Scientist: Our starting design is an antibody Fv against the epsilon chain of bacterial ATP synthase.

Target: MALNVELVSPTQQVWSGQAVMVSARTTDGDLGILPGHTPLFGVLVDGAVSIKGVDGTTKEFNVQGGFLSVSNNRVSILTESVN

Starting design: VH: QVQLVQSGAEVKKPGSSVKVSCKASGGTFRYSIDSWVRQAPGQGLEWMGGIVSFFGYPNYAQKFQGRVTITADESTSTAYMELSSLRSEDTAVYYCARPVLYPLGGGLGHALVTEIWGQGTTVTVSS VL: QSALTQPASVSASPGQSITISCTGTSSDLGENSLVSWYQQHPGKAPKLLIFDTSKRASGVSHRFSGSKSGNTASLTISGLQAEDEADYYCSSPDGMFGTVFGTGTKVTVL

A model of the two together, with the target as the first chain:
Amino acid sequence: MALNVELVSPTQQVWSGQAVMVSARTTDGDLGILPGHTPLFGVLVDGAVSIKGVDGTTKEFNVQGGFLSVSNNRVSILTESVN
Amino acid sequence: QVQLVQSGAEVKKPGSSVKVSCKASGGTFRYSIDSWVRQAPGQGLEWMGGIVSFFGYPNYAQKFQGRVTITADESTSTAYMELSSLRSEDTAVYYCARPVLYPLGGGLGHALVTEIWGQGTTVTVSS
Amino acid sequence: QSALTQPASVSASPGQSITISCTGTSSDLGENSLVSWYQQHPGKAPKLLIFDTSKRASGVSHRFSGSKSGNTASLTISGLQAEDEADYYCSSPDGMFGTVFGTGTKVTVL
């Protein structure tokens, strides 16, 4: 079982694919999302979003604010910008 | 505390477009999520789409993809829903709505719960 | 995502209790899904009653309670009163910022 992940900004889709884990930093603390996670909405702070792909590679993105939404193994990350 | 006030009723001909506004007062508009839900006469509630106002990032229900455009103007705290190529079946009350973020039990994250509704805008499509 | 299935109507006398079901698939309304319930009087916008499956919104009477088992959520109205005559909708999250609503249930107070 895997997560279906997209990371977007107003101007582009920065990343899309299947993952085994997504971690992010929120106003409530750090989150780690695995397949089967219950629905969750998070408010992102500036910091790293880490995506561990099904191929075993890890991508890290420095995001500036935004939202993280989890539902039915779909993870959507909306951010103002990515470095 | 947040109040949503929508534009007035509209009567439209088939094939035309309608644009409904939703002005927010009270609370912060930046990073707000504005959703649109319609209800045809005698029918249930149907989610049409939404937008995160600051990011300008809309998400639409598949049924309306290609006909609906949802936008937001942060400077006026107003969201808009435009539906094109109107048909008689589009006769409905159109609501804007906003979620409230509720902390989840167990410490991290929130539930996104649609709680704040505008008064509704009746759109009638007749020949 | 398909609409969640509710009975079209339910009726009972004042003072009695009723239960409204809301059934989805395991992908719509599985054990971990969160359910909201709304009350709508004629000509009015929906009003949130229950969120997070069982939590009452602010100002909502304790006569309203929610639960879920398997793919079925339930709203129970105890001590039925005339003002409870309305349409009731369940909902669950669907995708990014999306919502699927139930088909709606008309409650009649006899």
């Amino acid at each position: 079982m895997a997560l279906n992940v997209e990371l977007v900004s107003p101007t582009q889709q920065v990343w899309s694919g299947q993952a085994v884990m997504v971690s992010a930093r929120t106003t409530d603390g750090d989150l780690g999302i695995l397949p089967g996670h219950t629905p969750l909405f998070g408010v992102l702070v500036d910091g790293a979003v880490s995506i561990k792909g099904v191929d075993g590679t890890t991508k890290e993105f420095n995001v500036q604010g935004g939202f993280l939404s989890v539902s039915n193994n779909r993870v959507s990350i909306l951010t103002e910008s990515v470095n | 505390q947040v109040q949503l006030v929508q534009s007035g009723a509209e009567v439209k001909k088939p094939g035309s477009s309608v644009k409904v506004s939703c002005k927010a007062s009270g609370g912060t508009f930046r990073y707000s999520i504005d959703s649109w839900v319609r209800q045809a006469p005698g029918q249930g509630l149907e989610w049409m789409g939404g937008i995160v106002s600051f990011f300008g990032y809309p998400n639409y229900a598949q049924k309306f993809q290609g006909r609906v455009t949802i936008t937001a103007d942060e400077s006026t705290s107003t969201a808009y829903m435009e539906l094109s190529s109107l048909r008689s079946e589009d006769t409905a009350v159109y609501y804007c709505a906003r979620p409230v973020l509720y902390p989840l039990g167990g410490g991290l994250g929130h539930a996104l719960v649609t709680e704040i509704w505008g008064q509704g805008t009746t759109v009638t499509v007749s020949s | 995502q398909s609409a969640l299935t509710q009975p079209a109507s339910v009726s009972a006398s004042p003072g009695q209790s009723i239960t409204i079901s809301c059934t989805g698939t395991s992908s719509d309304l599985g054990e971990n899904s969160l359910v909201s319930w709304y009350q709508q009087h004629p000509g009015k916008a929906p009003k949130l009653l229950i969120f997070d499956t069982s939590k009452r919104a602010s100002g909502v009477s304790h006569r309203f309670s929610g639960s879920k088992s398997g793919n079925t959520a339930s709203l129970t109205i105890s001590g039925l009163q005339a003002e409870d005559e309305a349409d009731y909708y369940c909902s669950s999250p669907d995708g990014m910022f999306g919502t699927v609503f139930g088909t709606g249930t008309k409650v009649t107070v006899l």

How does it sit?

Colleague: The structures and binding changes we discuss are all computed, never measured. H: and L: mark the antibody's heavy and light chains, numbered sequentially; unprefixed residues are the target's. CDR-H2 and CDR-L3 cover a hydrophobic patch around F67 and L78, while CDR-H3 surrounds F41 and reaches D28.

Scientist: What does H:Y57→W/H:L112→S do, in CDR-H2 and CDR-H3?

Colleague: It is predicted to be strongly deleterious. H:Y57 lay against V8 and L78, and H:L112 against F41. The variant has no reliable pose, so whether added bulk or lost hydrophobic contact matters more is unclear.

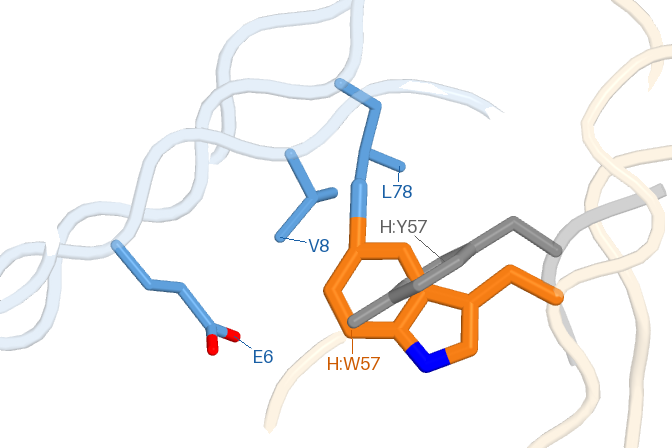
H:Y57→W near target E6, V8 and L78, with the old side chain gray, the new orange and target residues blue. In every panel, a dashed line is a polar contact in that particular model; the text counts only contacts that most of the models share.

Scientist: And H:F55→L/L:K55→R, in each chain's second CDR?

Colleague: Predicted affinity rises, making this the current lead. Leucine keeps P10 and L78 and adds S9, but gives up G66, F67, T79 and E80. H:F54 now reaches G66, and H:R30 forms a salt bridge with E80, so the smaller side chain may let its neighbors settle. Neither residue at L:55 makes steady contact.

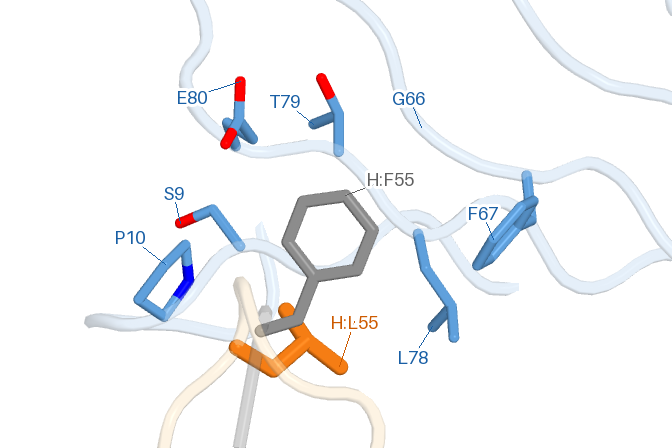
H:F55→L beside target P10, F67 and L78.

Scientist: What about H:G109→H/L:N32→L/L:M96→T/L:F97→V, across CDR-H3, CDR-L1 and CDR-L3?

Colleague: That step is far inferior by the score, and its pose is uncertain. H:G109's backbone hydrogen-bonded to D28, L:N32 touched P39, and both CDR-L3 residues covered L78. Crowding the glycine site or shrinking that cover could be responsible.

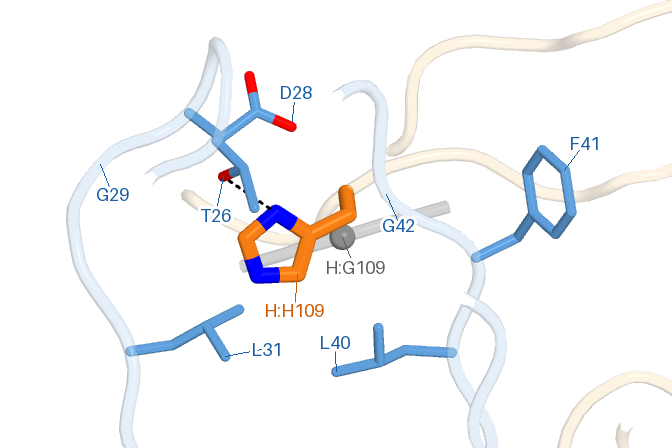
H:G109→H near target D28, L31 and F41.

Scientist: Next is H:L112→V/L:S33→L, in CDR-H3 and CDR-L1.

Colleague: Predicted affinity falls. Valine still meets F41, and L:33 has no steady contact either way. H:F54 loses G66 and L78, though the replacements don't obviously explain why.

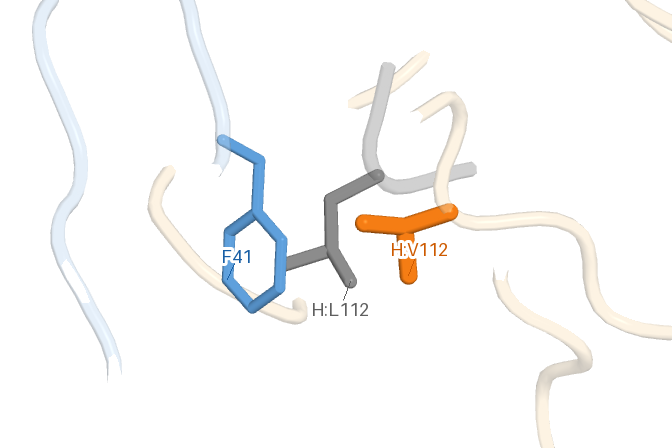
H:L112→V beside target F41.

Scientist: How does H:R30→K/H:L108→P/H:H110→Y/L:M96→L fare, in CDR-H1, CDR-H3 and CDR-L3?

Colleague: It is predicted to be beneficial and becomes the current lead, despite losing the E80 salt bridge. Tyrosine keeps histidine's hydrogen bonds to D28 and the F41 backbone, and adds packing against D28. Proline retains D28 and L31, perhaps stiffening the loop, while L:L96 keeps S76 and L78 but drops S69. The credit can't be divided.

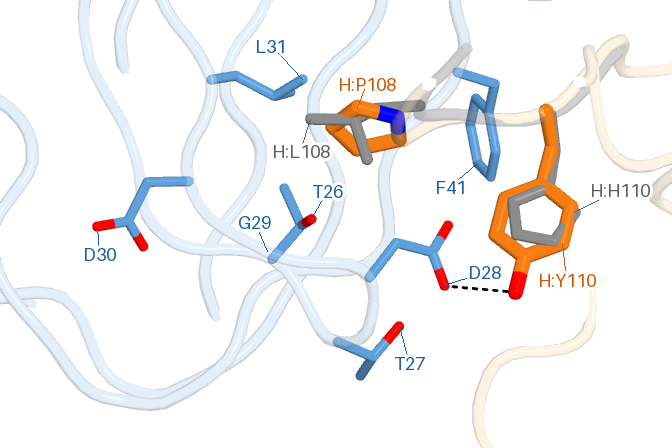
H:H110→Y/H:L108→P near target D28, L31 and F41.

Scientist: And H:Y110→K/H:L112→G, both in CDR-H3?

Colleague: Predicted affinity falls sharply. The original residues held D28 and F41, and the variant has no dependable pose. Lysine might seem suited to an aspartate, but losing a ring and a leucine together may destabilize the loop.

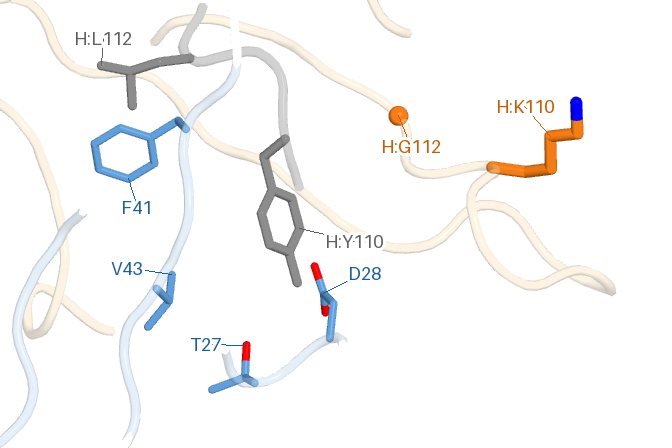
H:Y110→K/H:L112→G laid onto the earlier design's pose, near target D28 and F41.

Scientist: What about H:P108→A/H:L112→G in that loop?

Colleague: This is predicted to be strongly deleterious. Where proline rested on D28 and L31, alanine only grazes L31 and L40. Glycine scarcely reaches F41, and H:Y110 loses its D28 hydrogen bond. Both replacements probably leave too little nonpolar surface.

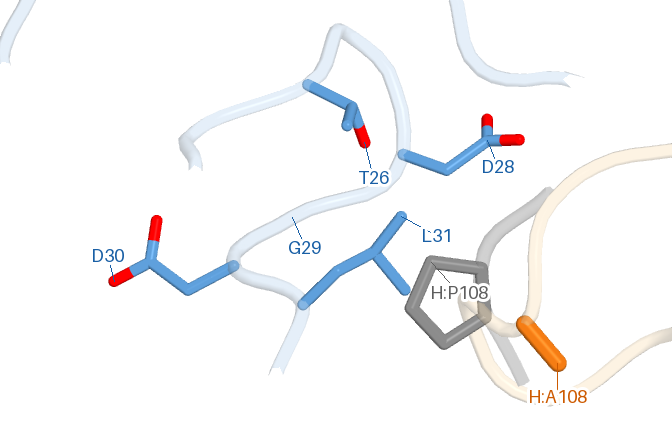
H:P108→A near target D28 and L31.

Scientist: Then H:F54→I/H:Y110→H, in CDR-H2 and CDR-H3?

Colleague: It is much inferior by the score. H:F54 spanned G66, F67, T79 and E80, whereas isoleucine just brushes E80. Histidine keeps the hydrogen bonds but loses the packing on D28. Both larger rings may supply useful coverage.

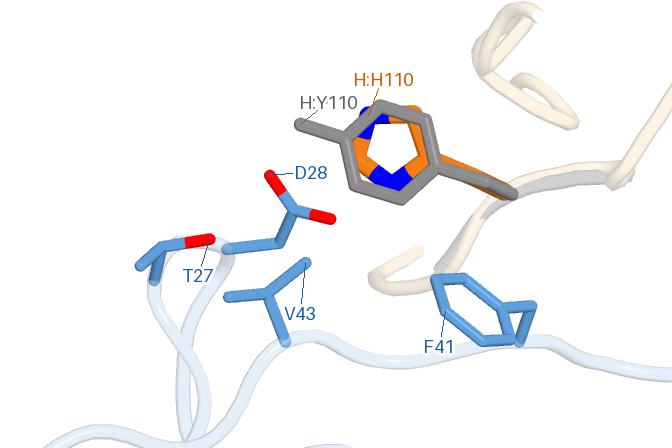
H:Y110→H near target D28 and F41.

Scientist: What happens with H:L101→V/H:L112→I in CDR-H3?

Colleague: Predicted affinity drops steeply. Both still touch F41, so the contacts don't explain it. Branching next to the backbone may suit this loop poorly.

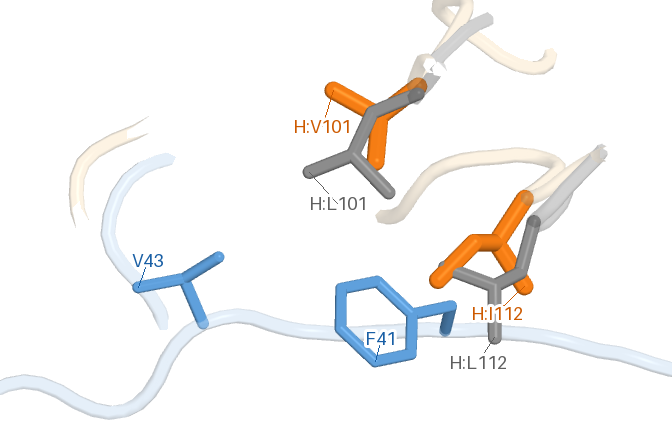
H:L101→V/H:L112→I beside target F41 and V43.

Scientist: And H:Y31→K/H:V52→F, in CDR-H1 and CDR-H2?

Colleague: The pair is predicted to be deleterious. Tyrosine lay against F67 and hydrogen-bonded to E80; lysine finds no steady partner despite its complementary charge. Phenylalanine adds L78 to valine's F67 contact, but may crowd its neighbors, since H:I33 loses F67 and L:F97 loses F41.

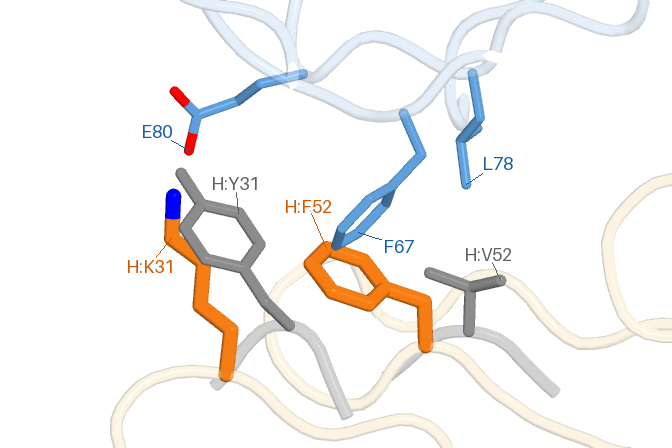
H:V52→F/H:Y31→K near target F67, L78 and E80.

Scientist: How about H:L101→F/H:L112→F in CDR-H3?

Colleague: By the score, it is far inferior. Both rings meet F41, as the leucines did, so the contacts offer no clear cause. The space may be too tight for them.

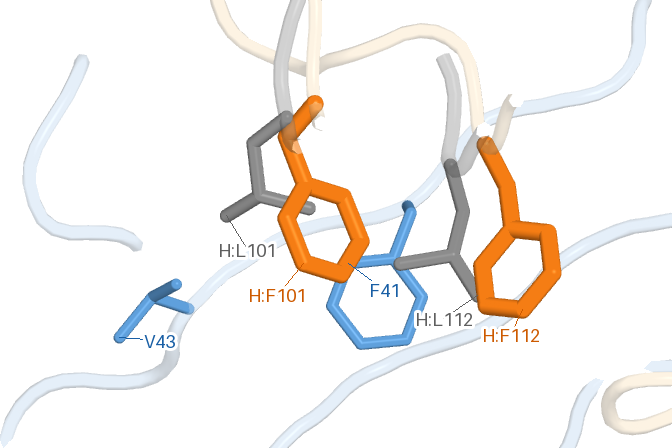
H:L101→F/H:L112→F beside target F41 and V43.

Scientist: Next comes H:L55→W/H:Y110→N, in CDR-H2 and CDR-H3.

Colleague: Predicted affinity falls. Tryptophan extends to G66, F67 and T79, hydrogen-bonding to T79's backbone. Asparagine keeps the hydrogen bonds and adds one to F41's backbone, but stops packing on D28. Meanwhile H:I33, L:L96 and L:F97 each lose a hydrophobic contact, which may outweigh the gains.

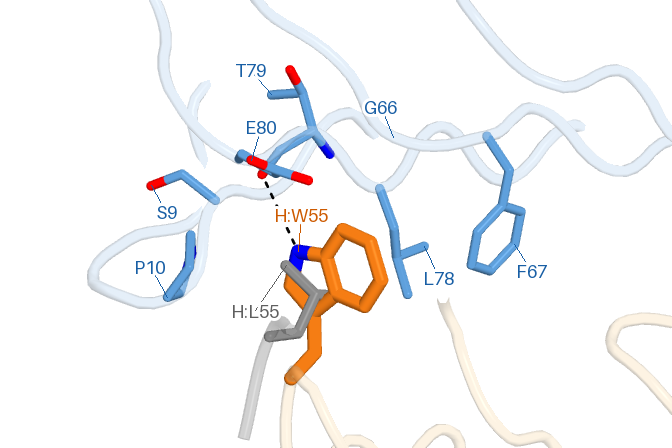
H:L55→W beside target P10, L78 and T79.

Scientist: And L:S33→N/L:L34→V, in CDR-L1?

Colleague: This is superior by the score and becomes the current lead. Serine hardly reached N72, while the longer asparagine hydrogen-bonds to it. Valine keeps leucine's P39 contact, and L:N32 gains a bond to G36's backbone. A better fit to these target loops plausibly offsets H:Y110 losing its D28 hydrogen bond.

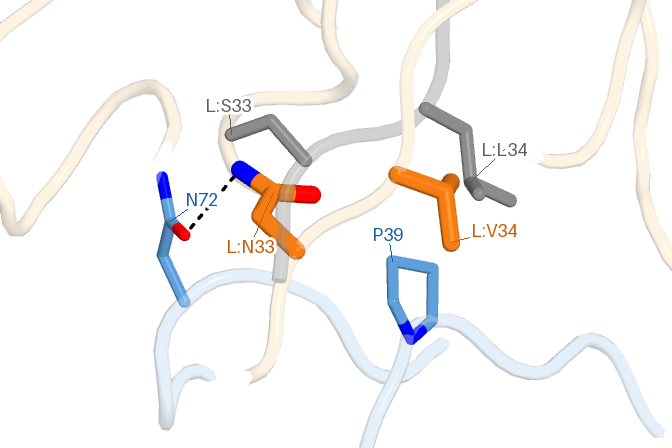
L:S33→N/L:L34→V near target P39 and N72.

Scientist: What does H:L55→G/L:F97→T do, in CDR-H2 and CDR-L3?

Colleague: It is predicted to be deleterious. Leucine covered P10 and L78, and phenylalanine F67 and L78. Neither replacement makes steady contact, probably leaving the hydrophobic patch underfilled.

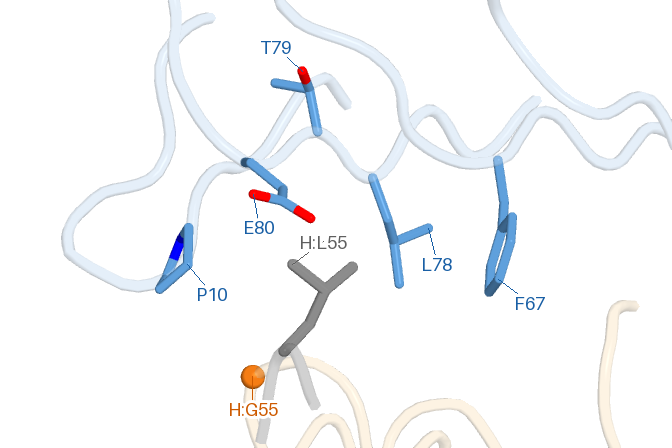
H:L55→G near target P10 and L78.

Scientist: And H:L101→P/H:A111→L, in CDR-H3?

Colleague: That is predicted to be neutral, so the current lead stays. Proline gives up F41, and the new leucine only skims P39. H:Y110 regains its D28 bond as H:G109 loses its own. H:L101's contact with F41 may be dispensable, at least in this pairing.

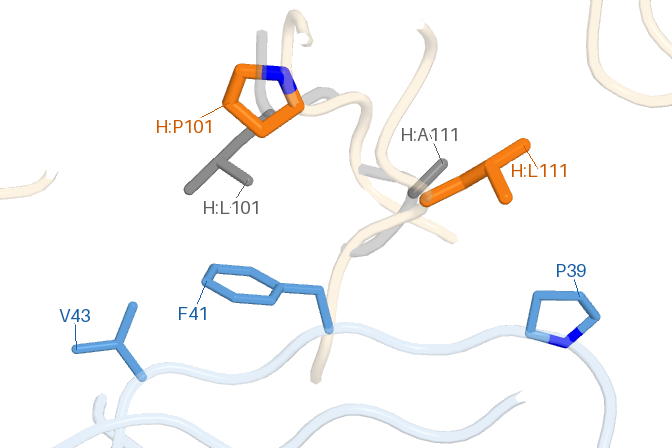
H:L101→P/H:A111→L near target P39 and F41.

Scientist: What about H:F29→Y/H:V52→S/H:L101→K/L:N32→F, across the heavy CDRs and CDR-L1?

Colleague: Predicted affinity declines. Tyrosine gains only a glancing contact with V43, serine keeps F67 but loses L78, and lysine puts a charge against F41. Phenylalanine still touches G36 but cannot make asparagine's hydrogen bond. Any of the last three could contribute.

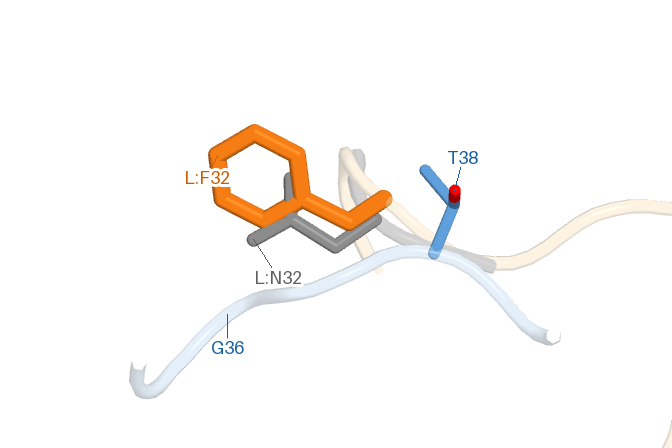
L:N32→F near target G36 and T38.

Scientist: And H:Y110→L/L:N32→H/L:G95→T/L:L96→Y, in CDR-H3, CDR-L1 and CDR-L3?

Colleague: It is predicted to be severely deleterious. Leucine keeps the F41 backbone bond, histidine the G36 bond, and tyrosine the S76 and L78 contacts. But hydrogen bonds vanish from L:93 and L:95 to S71, L:94 to N72, and H:109 to D28. Replacing glycine or enlarging its neighbor may distort CDR-L3.

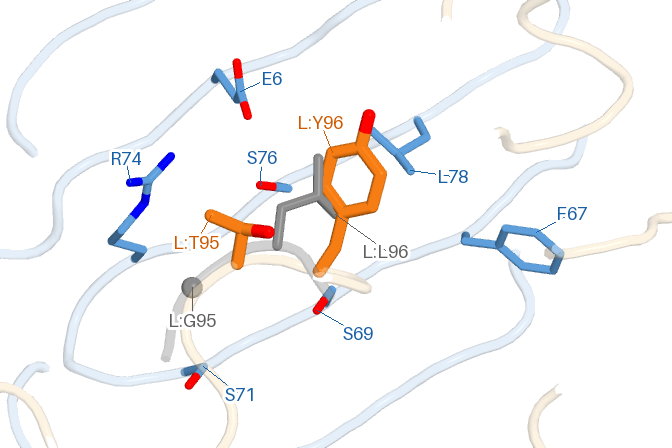
L:L96→Y/L:G95→T near target S71, R74, S76 and L78.

Scientist: Which design comes out best overall?

Colleague: The one carrying H:R30→K/H:F55→L/H:L108→P/H:H110→Y/L:S33→N/L:L34→V/L:K55→R/L:M96→L. It is far superior to the start by the score, with a confidently predicted interface.

Final design: VH: QVQLVQSGAEVKKPGSSVKVSCKASGGTFKYSIDSWVRQAPGQGLEWMGGIVSFLGYPNYAQKFQGRVTITADESTSTAYMELSSLRSEDTAVYYCARPVLYPLGGGPGYALVTEIWGQGTTVTVSS VL: QSALTQPASVSASPGQSITISCTGTSSDLGENNVVSWYQQHPGKAPKLLIFDTSRRASGVSHRFSGSKSGNTASLTISGLQAEDEADYYCSSPDGLFGTVFGTGTKVTVL

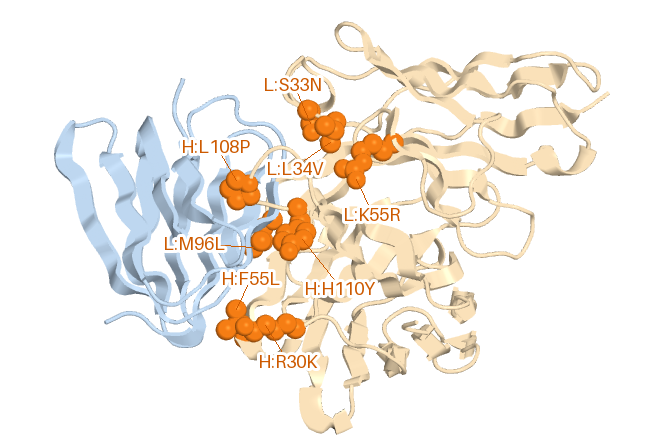
The whole final complex, with the target pale blue, the binder pale orange and side chains that differ from the start as orange spheres.

Scientist: So what does this target want from a binder?

Colleague: The predictions favor hydrophobic cover over F67 and L78, from H:V52, H:Y57, L:F97 and mid-sized leucines at H:55 and L:96, with aromatic H:Y31 and H:F54 near E80. Around F41, they favor H:L112 and the backbone bond from H:Y110, while H:P108 and H:G109 fit against D28. At the polar edge, they favor asparagines at L:32 and L:33 for G36 and N72, and L:G95 in the turn that bonds to S71.

They disfavor stripping that hydrophobic cover, adding bulky rings to it, or disturbing those glycines. Every step replacing H:L112 lowers predicted affinity, whatever the new side chain's size. Since replacements always come in groups, each single-position preference remains an inference.